Researcher: The target is a B box-type domain-containing protein from Candidatus Micrarchaeota.

Target sequence: MTTFCERCKREIYRYEVCDYCGRKICNNCMKSSQRATKTKRLVICKDCWSDMEKRKAYKSGRAFNEPVETHIM

Starting minibinder: SLRMYIEDQKDALLILVDNVVPGVPDPEADALKAEIKNAKTPEELIRIIKKLIAWLDRFIKKNPGKRKKGESGKKNLKLLLAEVKRAAS

Backbone model:
């Protein structure tokens, strides 16, 4: 089955999943990865690196999820 | 350290520009990337971020197909501007 990088759209064999946007990305579109715990690895893509809040979360070893939509009243 | 903080912001700024311009030659973007690479102080970063916001306004008008990426980049720049101003005070 053919997989495409969701950032650059190139056909890829191997991919990472960005923990800050959920997209499948190629190695070239990955900005950084780190081991957050013995069993947890965090990956951030180049698009998410340009987002200050996602970058801050990544540098703090936290996964960053988009806020869940909240109903007003 | 302050130097590491500044280099981190420069790295983020260079990637922000590269996220927006792919496939569109833009000599003004190239000049701004050179200014980013040469920046050494929070005050220089503040000046450059303001230039980037103004440049993105012009870039989006010239490249309507890039509006979504350009507006996202501008939002990120405004947040970063406020952050660097806090760090400089």
């Amino acid at each position: 089955m053919t997989t495409f990088c969701e950032r650059c759209k190139r056909e890829i064999y191997r991919y990472e999943v960005c923990d800050y946007c959920g997209r499948k990305i190629c190695n070239n579109c990955m900005k950084s990865s780190q081991r957050a715990t013995k069993t947890k690895r965090l990956v951030i893509c180049k698009d998410c690196w340009s987002d200050m809040e996602k970058r801050k979360a990544y540098k703090s070893g936290r996964a960053f999820n988009e806020p869940v939509e909240t109903h007003i009243m | 350290s302050l130097r590491m903080y500044i280099e981190d912001q420069k790295d983020a700024l260079l990637i922000l520009v590269d996220n927006v311009v792919p496939g569109v030659p833009d000599p003004e973007a190239d000049a701004l990337k050179a200014e980013i690479k040469n920046a050494k102080t929070p005050e220089e970063l503040i000046r450059i971020i303001k230039k980037l916001i103004a440049w993105l306004d012009r870039f989006i008008k010239k490249n309507p197909g890039k509006r979504k990426k350009g507006e996202s980049g501008k939002k990120n720049l405004k947040l970063l501007l406020a952050e660097v101003k806090r760090a400089a005070s």

Modeller: Every structure and binding outcome here comes from computation rather than experiment.

Researcher: Is the binder's Glu83Phe variant a poorer binder than the starting design?

Modeller: Yes, it is predicted to be far poorer. Glu83, on helix 4, lies against target Met52 and forms a salt bridge with target Lys56. Phenylalanine cannot supply that charge, which may be why no reliable complex emerges. The starting design remains the parent sequence.

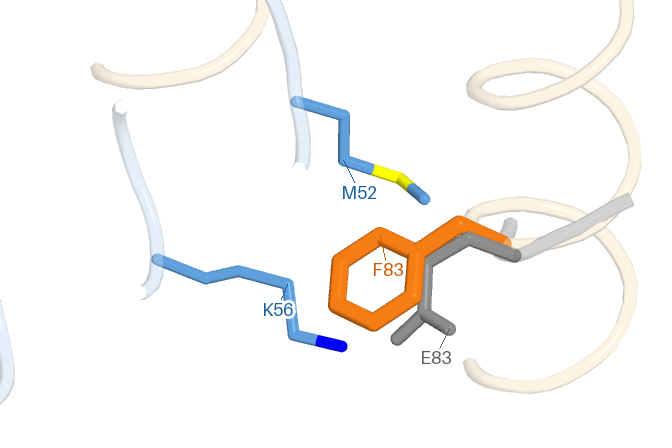
Glu83Phe beside target Met52 and Lys56, with the old side chain gray, the new one orange and target residues blue. In every panel, a dashed line is a polar contact in that particular model; the text counts only contacts that most of the models share.

Researcher: Do Lys78Arg and Leu79Ala together improve affinity?

Modeller: Yes, predicted affinity improves, and both enter the parent sequence. On helix 4, position 78 has no lasting target contact and position 79 only grazes target Met52, before and after. Binder Asn76 gains a hydrogen bond to target Ser50, while binder Gln9 loses its bond to target Arg55. Neither substitution can be credited alone.

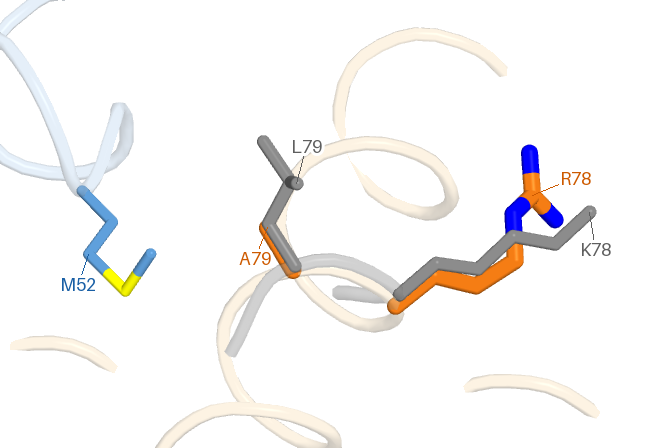
Lys78Arg and Leu79Ala, with target Met52.

Researcher: Does Ala12Ile weaken or strengthen the association?

Modeller: Neither, in the prediction, so Ala12 stays. This helix 1 residue rests against target Arg55, and isoleucine does the same without finding new partners for its extra bulk.

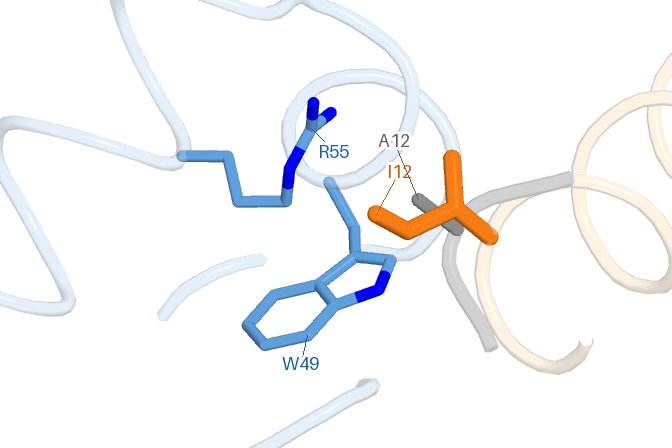
Ala12Ile beside target Trp49 and Arg55.

Researcher: Is the Asp11Arg variant a poorer binder than the parent sequence?

Modeller: Yes, far poorer as modelled, and it is dropped. Asp11, on helix 1, forms a salt bridge with target Lys31 and a hydrogen bond with target Trp49. The variant has no convincing placement, plausibly because arginine faces Lys31 with a like charge and removes a hydrogen bond acceptor.

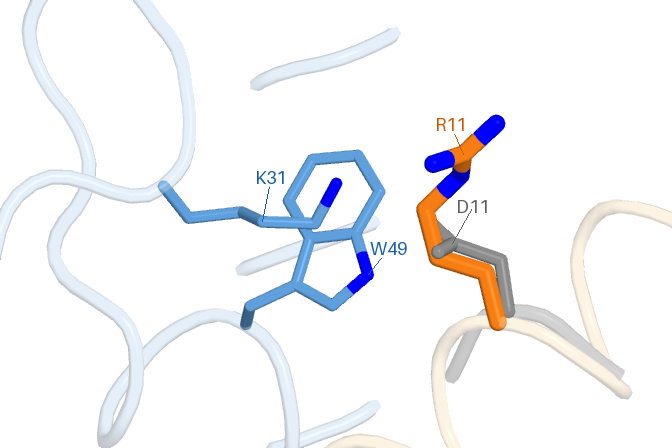
Asp11Arg laid onto the earlier design's pose, beside target Lys31 and Trp49.

Researcher: Does Leu80Asp improve affinity?

Modeller: No, computed affinity is steady, so Leu80 stays. On helix 4, leucine just brushes target Met52 and Arg55, whereas aspartate forms a salt bridge with Arg55. Binder Asp8 and Gln9 also gain contacts, but binder Asp11, Leu16 and Asn19 lose contacts with target Trp49, Ser50 and Lys46, respectively. The gains and losses may cancel.

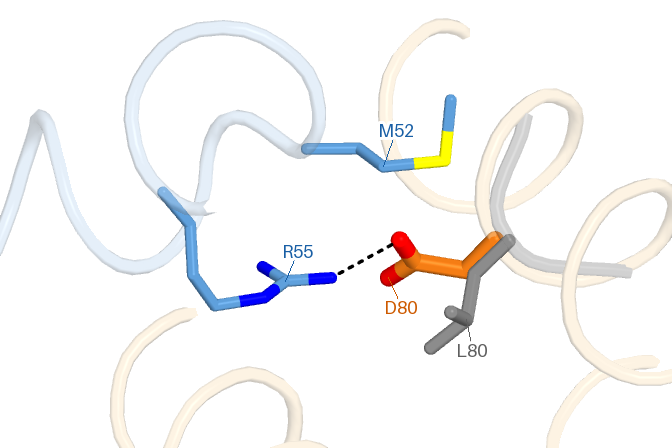
Leu80Asp beside target Met52 and Arg55.

Researcher: Does Ile15Trp weaken or strengthen the association?

Modeller: It greatly weakens the predicted association and is discarded. Ile15, on helix 1, nestles against target Lys31, Lys46 and Trp49. With tryptophan, the binder finds no dependable position, suggesting that the ring is too large for this space.

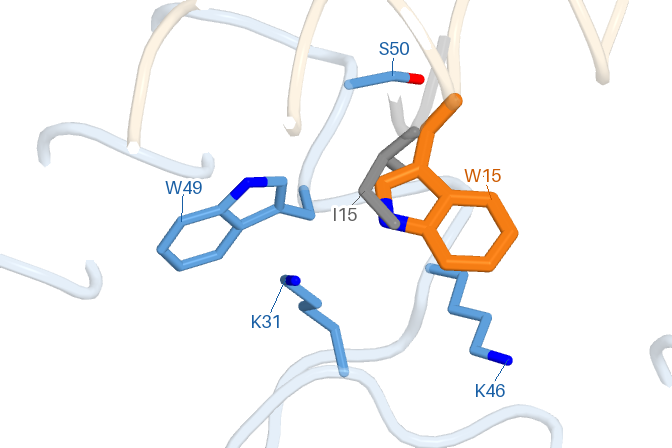
Ile15Trp among target Lys31, Lys46, Trp49 and Ser50.

Researcher: Does Asn76Ser make a poorer binder?

Modeller: Yes, a much poorer one is predicted, so Asn76 stays. From helix 4, asparagine sits against target Ser50 and hydrogen bonds with it, including its backbone. Serine may be too short to do the same, and the variant's docking is uncertain.

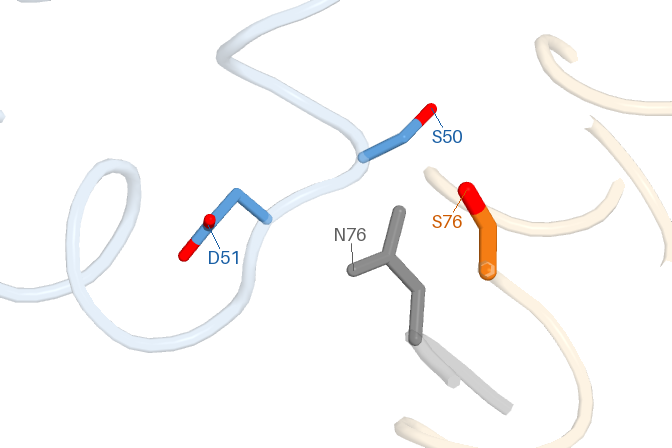
Asn76Ser beside target Ser50 and Asp51.

Researcher: Does affinity improve with Ala12Lys and Ile15Asp?

Modeller: No, predicted affinity drops sharply, and neither is kept. Ala12's contact with target Arg55 and Ile15's with target Lys31, Lys46 and Trp49 give way to an unreliable complex. Lysine might repel Arg55, and aspartate removes a hydrophobic surface, but this round cannot separate those effects.

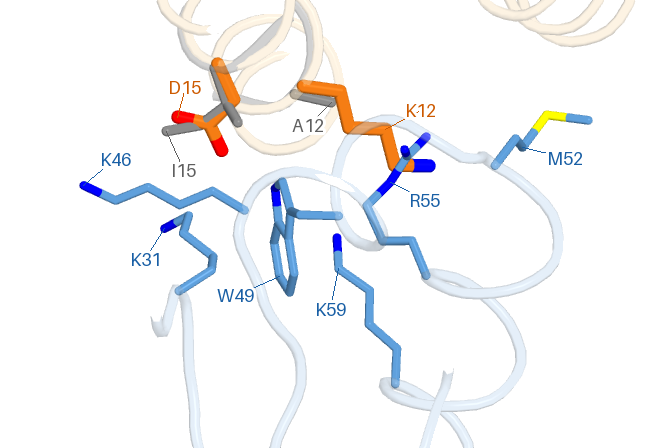
Ala12Lys and Ile15Asp laid onto the earlier design's pose, with target Lys31, Lys46, Trp49 and Arg55.

Researcher: Does Ala12Phe weaken or strengthen the association?

Modeller: It strengthens the modelled association and joins the parent sequence. Where alanine meets only target Arg55, phenylalanine also reaches Trp49, Ser50 and Met52. Since isoleucine brings no gain, the ring's reach and flat shape probably matter more than hydrophobicity alone. Binder Asp8 gains a salt bridge with target Arg55, binder Asn76 trades contacts with target Ser50 for Met52, and binder Glu83 loses its contact with Met52.

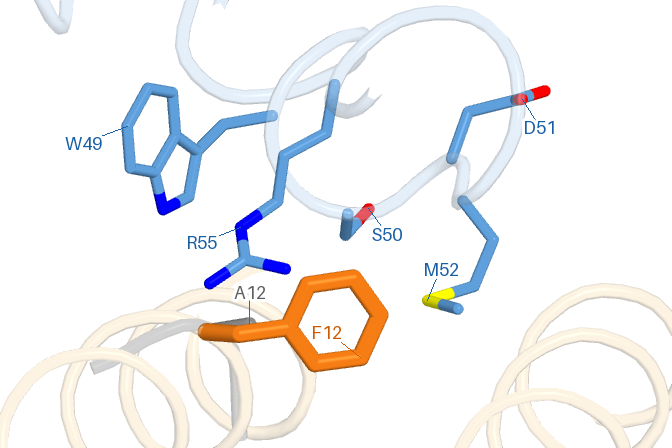
Ala12Phe among target Trp49, Ser50, Asp51, Met52 and Arg55.

Researcher: Is the variant with Pro42Leu and Ala79Leu a poorer binder?

Modeller: No, it is predicted to be better, and both carry forward. Position 42, on helix 3, has no persistent target contact either way. Position 79 touches target Met52 as alanine or as the restored leucine. Leucine might cover Met52 more fully, or replacing proline might steady helix 3, but neither effect is isolated.

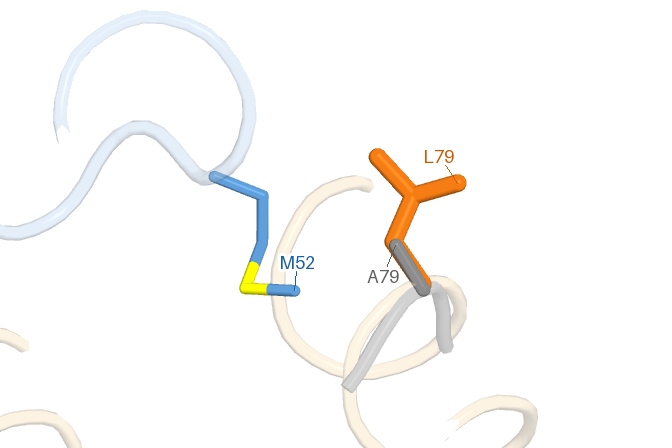
Ala79Leu beside target Met52.

Researcher: Does Lys61Ala improve affinity?

Modeller: No, expected affinity is steady, and the parent sequence stands. Neither side chain at this helix 3 position engages the target consistently.

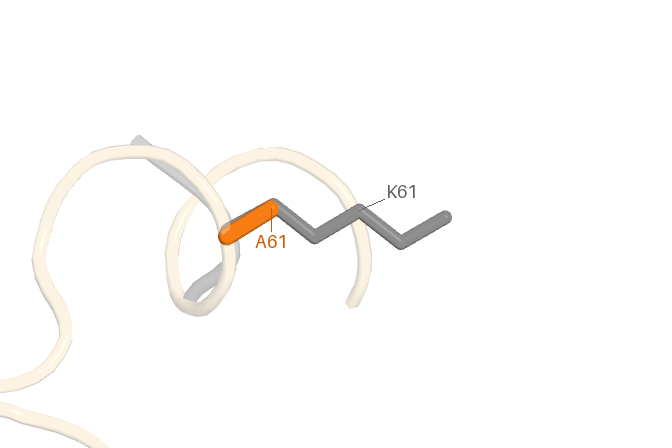
Lys61Ala, with no target residue close enough to draw.

Researcher: Does pairing Pro22Asp with Lys61Ala weaken or strengthen the association?

Modeller: It is predicted to do neither, and the pair is set aside. Position 22 lies in a binder loop and, like position 61, makes no stable target contact before or after.

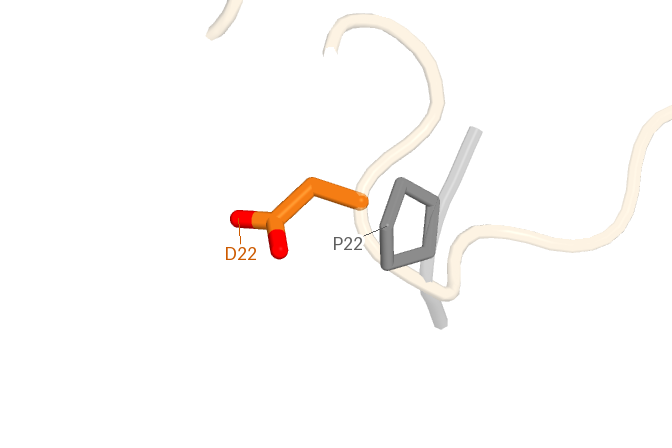
Pro22Asp, with no target residue near enough to show.

Researcher: Do Pro22Asp and Gly65Gln make a poorer binder?

Modeller: No, a roughly equivalent one as computed, so neither is adopted. Both are loop positions, and neither the old nor the new residues keep contact with the target.

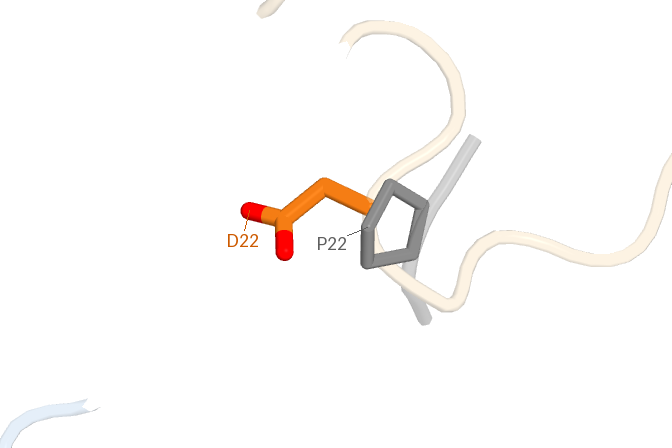
Pro22Asp, again without a target residue in drawing range.

Researcher: Does Leu80Lys improve affinity?

Modeller: Yes, predicted affinity improves, giving a new parent sequence. Lysine keeps leucine's contact with target Met52, presumably through its hydrocarbon stem, although its charge lies near target Arg55. Binder Asp11 gains a salt bridge with Arg55, while binder Gln9 loses a hydrogen bond to it and binder Phe12 loses contact with target Trp49. These contacts do not clearly explain the gain, especially as aspartate here, in an earlier parent sequence, pairs with Arg55 to no benefit.

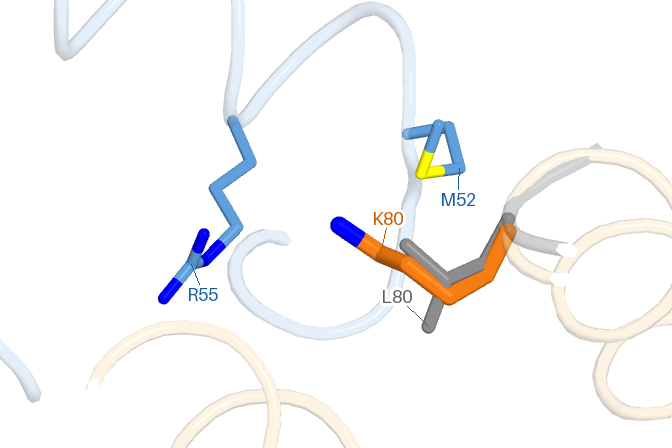
Leu80Lys beside target Met52 and Arg55.

Researcher: Do Asn76Asp and Lys80Leu weaken or strengthen the association?

Modeller: They weaken it severely in the prediction and are rejected. Asn76 lies against target Asp51 and Met52 and hydrogen bonds to the Met52 backbone, while Lys80 also touches Met52. The variant cannot be placed with confidence. Aspartate lacks asparagine's side-chain hydrogen bond donor and may repel Asp51, but Lys80Leu also undoes a gain, so the blame cannot be apportioned.

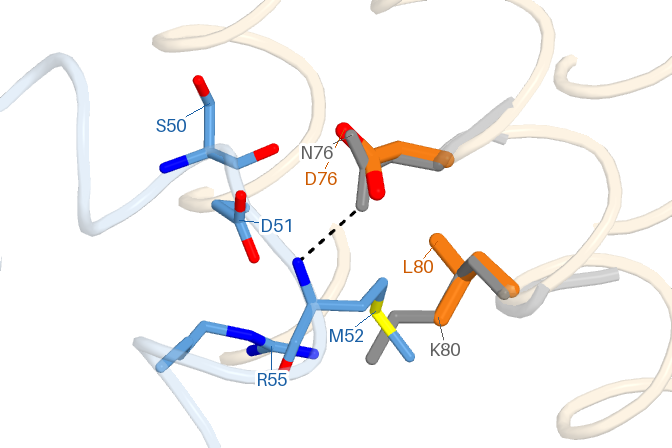
Asn76Asp and Lys80Leu, with target Ser50, Asp51, Met52 and Arg55.

Researcher: Is the Phe12Ala variant a poorer binder than the parent sequence?

Modeller: Yes, far poorer by prediction, so Phe12 stays. Removing the ring that covers target Ser50, Met52 and Arg55 leaves no trustworthy binding mode. Earlier designs dock with alanine here, so the interface seems to have grown dependent on the ring as other positions change.

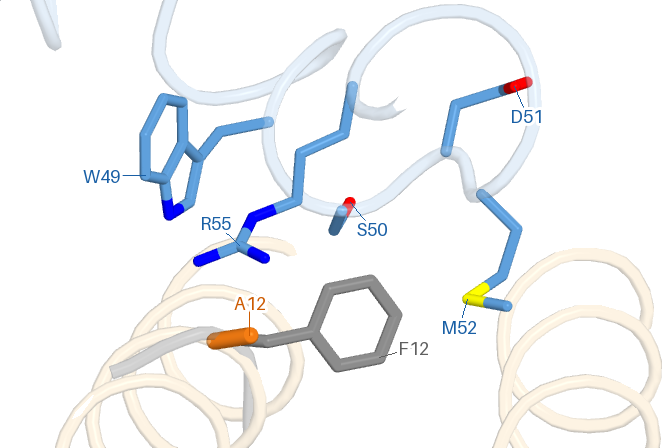
Phe12Ala laid onto the earlier design's pose, with target Trp49, Ser50, Asp51, Met52 and Arg55.

Researcher: Which design is best overall?

Modeller: The one carrying Ala12Phe, Pro42Leu, Lys78Arg and Leu80Lys. Its interface is modelled with confidence, and it is predicted to bind far better than the starting design.

Final sequence: SLRMYIEDQKDFLLILVDNVVPGVPDPEADALKAEIKNAKTLEELIRIIKKLIAWLDRFIKKNPGKRKKGESGKKNLRLKLAEVKRAAS

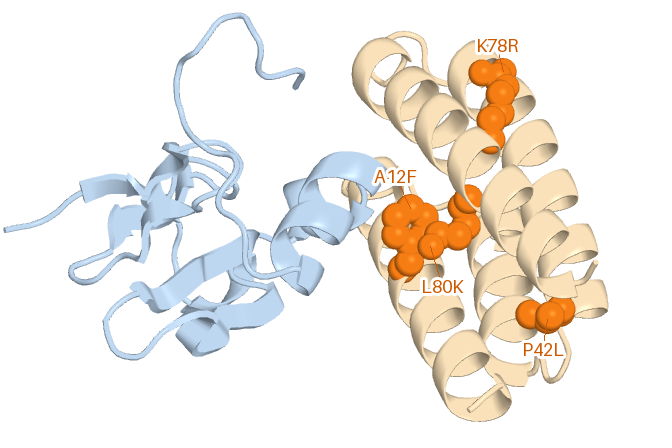
The final complex, with the target pale blue, the binder pale orange and side chains that differ from the start as orange spheres.

Researcher: What does this target want from a binder?

Modeller: The predictions favor helices 1 and 4 gripping the target stretch from Trp49 to Met52. On helix 1, they favor an aromatic ring at position 12, a moderately sized hydrophobic residue at 15, and aspartates at 8 and 11 facing target Lys31, Arg55 and Lys59. Binder Leu16 touches target Ser50, and binder Asn19 hydrogen bonds to target Arg7, Lys46 and Ser50, though these, like Asp8, are never varied. On helix 4, they favor asparagine at 76, with Leu79 and Lys80 against target Met52.

They argue against reversing the charge at 11, putting tryptophan at 15, shortening 76, removing the established ring at 12 or replacing Glu83 with phenylalanine. An added salt bridge alone does not guarantee a predicted gain, and the substitutions at 22, 61 and 65, away from the interface, make little difference.